The target was ribonuclease HII from an unclassified Campylobacter.

Target sequence: MIGIDEAGRGAFAGPLVLAACKLKININELNDSKKLSAKKRENLYEIIKQNSDYLVVFVDNEYIDLNGIRAAYQKALGEIIEHFEKDELLFDGNTDYGMGIKTLINADEIEPCVMAASILAKVSRDNFMANLDDNLYDYKSHKGYGTKTHIEAIKIHGLSLLHRRSFCAKYSR

Starting minibinder sequence: MRRRRLIVRFRPEGEAFVMDAGDPEELLDKIALILSNVAGVPAEEVRSMEVEEAIELLRSKGFEVEER

The structures and binding effects described here were computed, not measured, and are best read as plausible guesses.

## Variant 1: Met19 to Tyr

Met19, on the binder's second strand, only grazed target Asp60. The calculation strongly disfavored Tyr, and the starting design remained the parent. No reliable binding pose emerged. Perhaps a rigid ring fitted poorly where flexible Met could adapt.

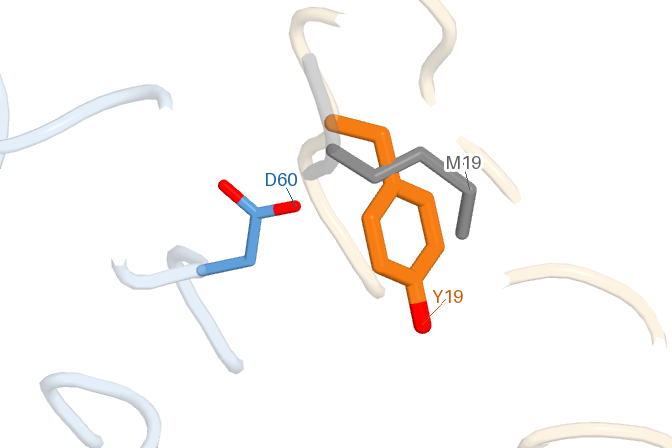
Met19 to Tyr beside target Asp60, with the old side chain gray, the new one orange and target residues blue. These views use one predicted model apiece and draw its polar contacts as dashes; the discussion ignores those that don't recur across predictions.

## Variant 2: Val18 to Trp

Binder Val18 formed backbone hydrogen bonds with target Phe58 and Asp60 and packed against Val59, Tyr63 and Lys75. Trp was heavily disfavored and was dropped. The complex could not be modelled with confidence, plausibly because the bulky indole pushed the paired strands apart.

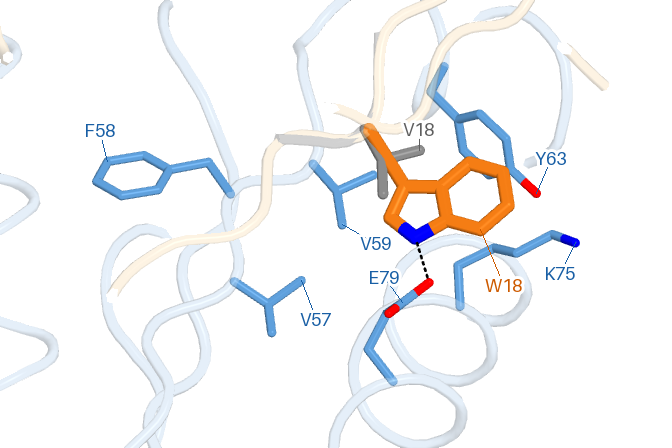
Val18 to Trp among target Val57, Phe58, Val59, Tyr63, Lys75 and Glu79.

## Variant 3: Ala16 to Val

On the same binder strand, Ala16 hydrogen-bonded to the backbone of target Val56 and Phe58 and touched Val57. The calculation favored Val, and this variant became the parent. Val kept those contacts and also reached target Leu55 and Glu79. Its branched side chain, well suited to strands, probably filled space that Ala had left empty.

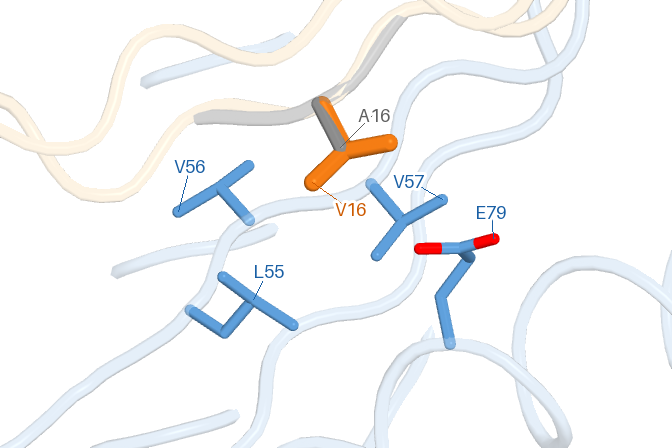
Ala16 to Val near target Leu55, Val56, Val57 and Glu79.

## Variant 4: Glu13 to Gln

Glu13, in a binder loop, made a salt bridge with target Lys49 and a backbone hydrogen bond to Tyr54. The calculation was indifferent to Gln, so the parent stood. Only the backbone bond survived, suggesting that the salt bridge had contributed little.

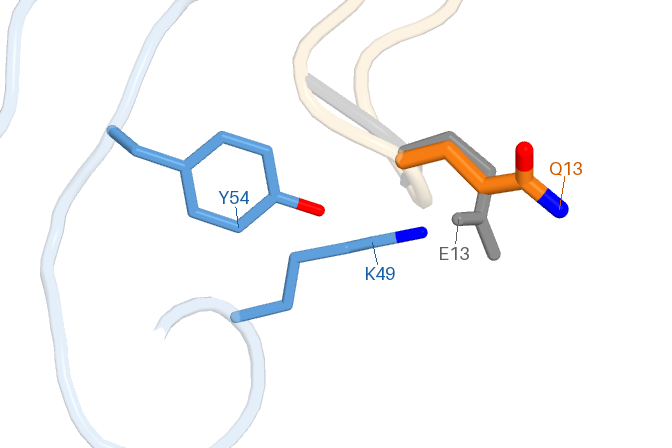
Glu13 to Gln with target Lys49 and Tyr54.

## Variant 5: Arg9 to Gln, Val18 to Ile, Asp20 to Gly

Arg9, on the binder's first strand, formed a salt bridge with target Glu79. Val18 anchored the strand pairing, while Asp20 made a backbone hydrogen bond to target Asp60 and lay against Tyr63 and Leu66. Together the mutations were strongly disfavored and were discarded.

Ile18 added a contact with target Val57, but Gln9 had no stable partner and Gly20 kept only the backbone bond. Binder Ile7 and Val16 also lost packing on target Lys75 and Glu79, respectively. These losses may have outweighed the contacts gained elsewhere.

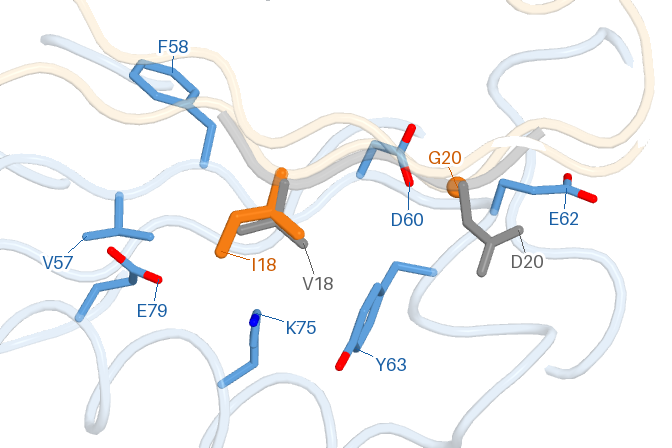
Val18 to Ile and Asp20 to Gly near target Val57, Phe58, Asp60, Glu62, Tyr63, Lys75 and Glu79.

## Variant 6: Val16 to Tyr

Binder Val16 nestled against target Leu55, Val57 and Glu79. Tyr was sharply disfavored, so Val stayed. No trustworthy pose was found, and a space that suited Val better than Ala was probably too small for a ring.

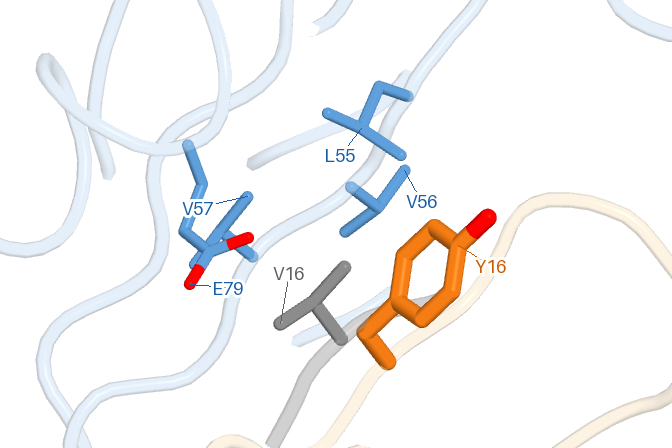
Val16 to Tyr among target Leu55, Val56, Val57 and Glu79.

## Variant 7: Glu13 to Arg

Binder Glu13 still contacted target Lys49 and Tyr54. Arg was favored by the calculation and was carried forward. It retained only the backbone bond to Tyr54, just as Gln had, so the contacts did not explain the gain.

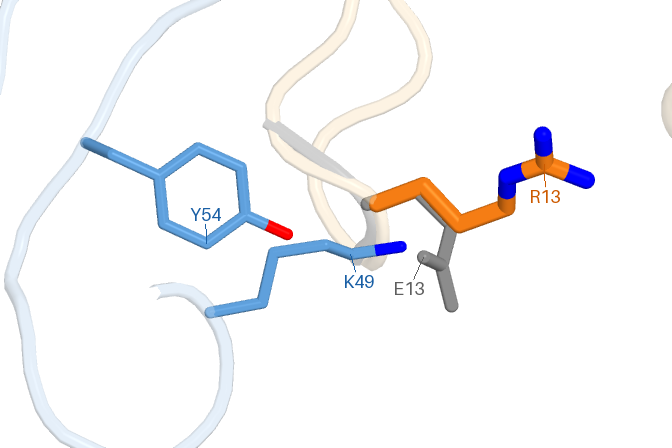
Glu13 to Arg with target Lys49 and Tyr54.

## Variant 8: Arg5 to Gln, Phe17 to Tyr, Leu33 to Glu

Arg5, on the binder's first strand, touched target Tyr63 and hydrogen-bonded to Asn67. Binder Phe17 rested on target Phe58, and Leu33, in the binder's helix, on target Leu132. The combination was neutral in the calculation and was not kept.

Gln5 held on to Tyr63 but lost the hydrogen bond, Tyr17 still met Phe58, and Glu33 merely brushed target Asn131, Leu132 and Asp133. Either these changes mattered little or their effects cancelled.

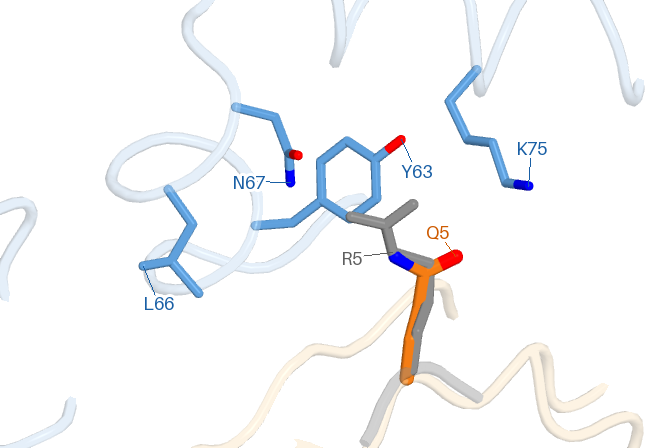
Arg5 to Gln near target Tyr63, Leu66, Asn67 and Lys75.

## Variant 9: Arg13 to Val

Binder Arg13 contacted the target through a backbone hydrogen bond to Tyr54. The calculation strongly disfavored Val, and Arg was retained. The bond persisted, leaving no obvious cause at the interface. Unlike Glu, Gln and Arg, Val is hydrophobic and branches next to the backbone, which may have suited this loop poorly.

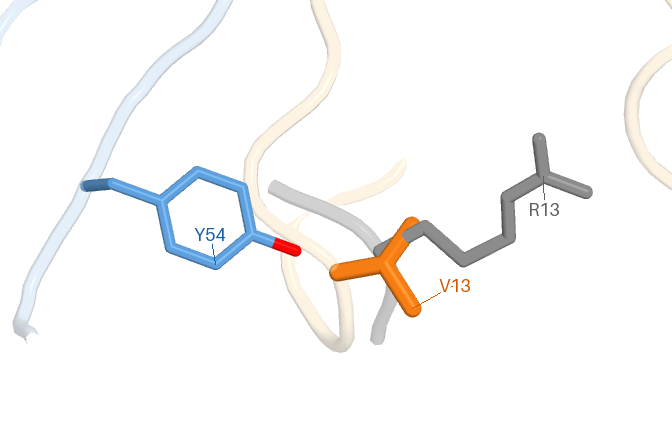
Arg13 to Val beside target Tyr54.

## Variant 10: Asn37 to Gln

Asn37, in the binder's helix, barely reached target Asn131. Gln was favored, giving a new parent. It hydrogen-bonded to the backbone of target Phe128 and packed against Phe128 and Asn131, although binder Lys30 lost its packing on target Asp60. The extra methylene probably brought the amide within reach of the target's helix.

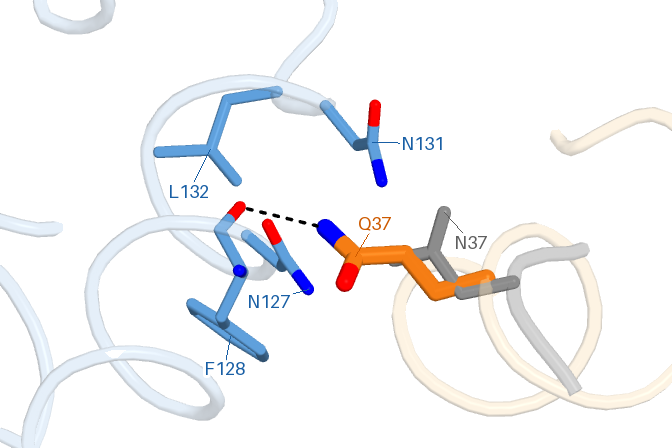
Asn37 to Gln near target Asn127, Phe128, Asn131 and Leu132.

## Variant 11: Phe17 to His

Binder Phe17 lay against target Phe58. His was disfavored by the calculation and was left behind. It still touched Phe58, but its smaller, more polar ring was likely a poorer partner for that hydrophobic side chain.

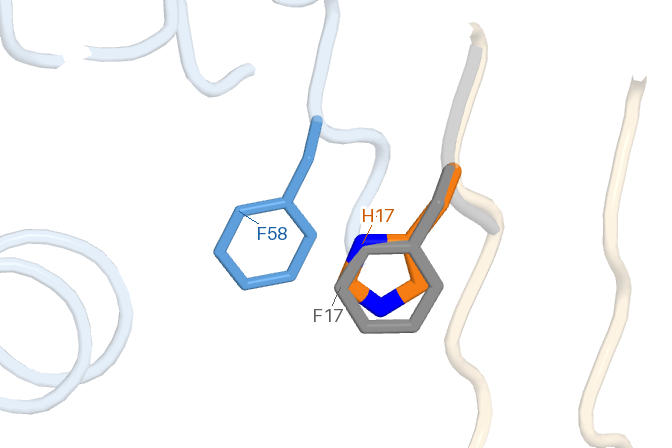
Phe17 to His against target Phe58.

## Variant 12: Val18 to Ile

Binder Val18 packed against target Val59, Tyr63 and Lys75. Ile alone was neither favored nor disfavored, and the parent kept Val. Ile preserved the strand pairing and added target Val57, while binder Lys30 regained its packing on target Asp60. The site apparently had room for an extra methyl group, which pointed to the mutations at Arg9 or Asp20 as the likelier trouble in variant 5.

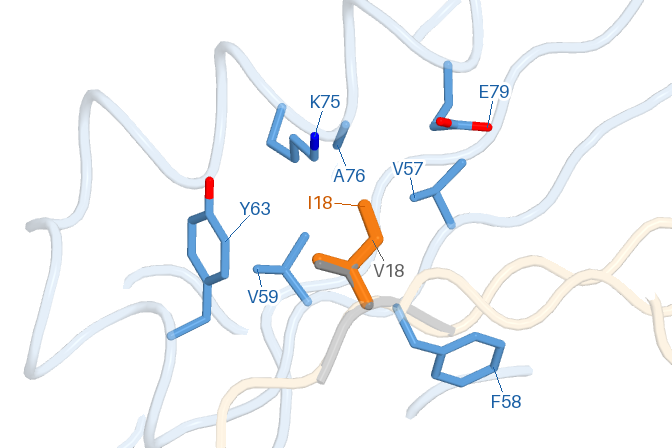
Val18 to Ile among target Val57, Phe58, Val59, Tyr63, Lys75, Ala76 and Glu79.

## Variant 13: Met19 to Arg, Asp20 to His, Gln37 to Lys

In the binder, Met19 skimmed target Asp60, Asp20 contacted Asp60, Tyr63 and Leu66, and Gln37 engaged Phe128 and Asn131. This set was strongly disfavored and was abandoned. It yielded no dependable pose. Disturbing both the strand and the helix contacts may have been too much, but no single mutation could be blamed.

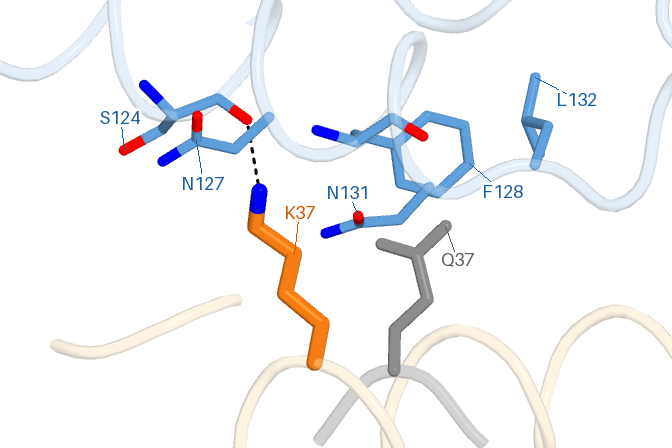
Gln37 to Lys near target Ser124, Asn127, Phe128, Asn131 and Leu132.

## Variant 14: Gly14 to Ile

Gly14 began the binder's second strand, hydrogen-bonding to the backbone of target Val56. The calculation disfavored Ile by a wide margin, so Gly remained. Ile kept that bond and touched target Tyr54 and Leu55, but binder Glu15 lost contact with target Phe58, as did Val16 with Leu55. The added bulk may have displaced the strand, or the backbone may have needed glycine's flexibility.

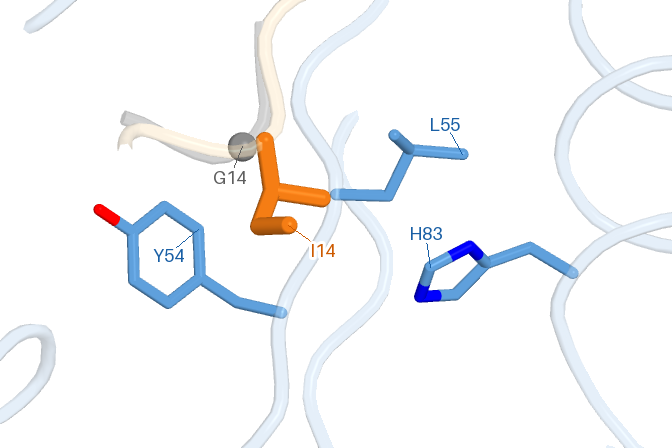
Gly14 to Ile near target Tyr54, Leu55 and His83.

## Variant 15: Ile7 to Val, Ala21 to Leu, Glu26 to Gln

Ile7, on the binder's first strand, packed against target Lys75 and Glu79. Ala21, on the second, scarcely touched target Glu62, and Glu26, in the binder's helix, sat near that same negative charge. The calculation favored the combination, which became the parent.

Val7 made only light contact, while Leu21 packed against target Glu62 and Gln26 against Leu161. Binder Arg3 gave up its salt bridge with target Glu62 and, along with Asp20, gained a hydrogen bond to target Asn67. Reduced repulsion and added packing could both have helped, though the mutations were not tested separately.

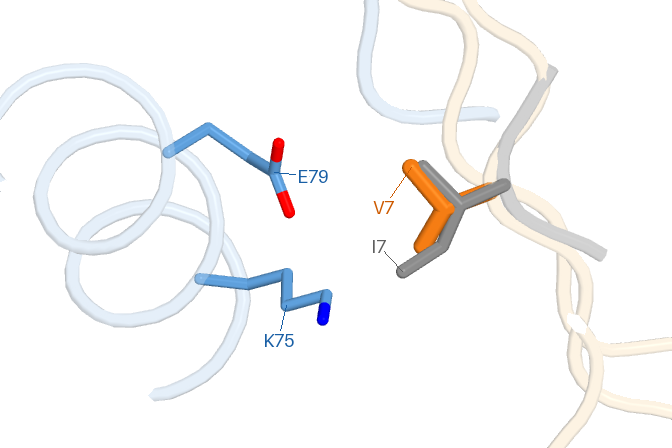
Ile7 to Val beside target Lys75 and Glu79.

## Variant 16: Val16 to Pro, Leu21 to Asp, Gln37 to Ala

Binder Val16 paired with the target's strand, Leu21 leaned on target Glu62, and Gln37 bonded to target Phe128. These mutations were heavily disfavored and were not adopted. No convincing pose emerged, and each could have contributed: Pro lacks the backbone NH used in strand pairing, Asp could repel Glu62, and Ala has no side-chain hydrogen-bond donor.

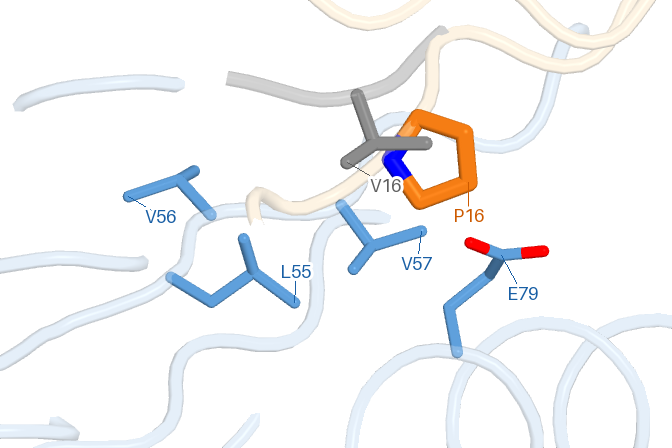
Val16 to Pro, laid onto the parent's pose, with target Leu55, Val56, Val57 and Glu79.

## The resulting design

Variant 15 was the best overall, strongly favored over the start and with a confidently predicted interface. It carried Val7, Arg13, Val16, Leu21, Gln26 and Gln37.

Final sequence: MRRRRLVVRFRPRGEVFVMDLGDPEQLLDKIALILSQVAGVPAEEVRSMEVEEAIELLRSKGFEVEER

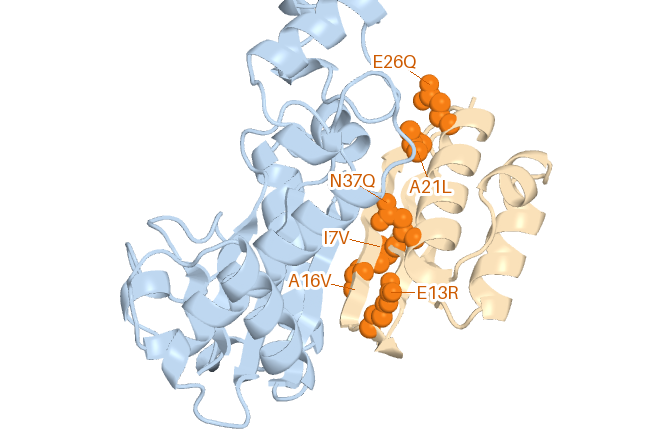
The final complex, with the target pale blue, the binder pale orange and side chains that differ from the start as orange spheres.

The predictions favored a binder that paired its second strand, through positions 14, 16 and 18, with the backbone of target Val56, Phe58 and Asp60. Along that strand they preferred Gly at 14, Val at 16, Val or Ile at 18, and Phe over His at 17. In the preceding loop, Arg did best at 13.

Around this core, they favored Gln37 reaching the backbone of target Phe128 and, as part of a combined change, uncharged Leu21 and Gln26 against target Glu62 and Leu161. The best model also kept binder Arg9 paired with target Glu79, Asp20 against Tyr63 and Leu66, and Lys30 paired with Asp60, though none was tested alone.

The predictions argued against large rings at binder positions 16, 18 and 19, Ile at 14 and Val at 13. Proline within the paired strand and acidic side chains near target Glu62 also looked best avoided, although that evidence came only from combined mutations.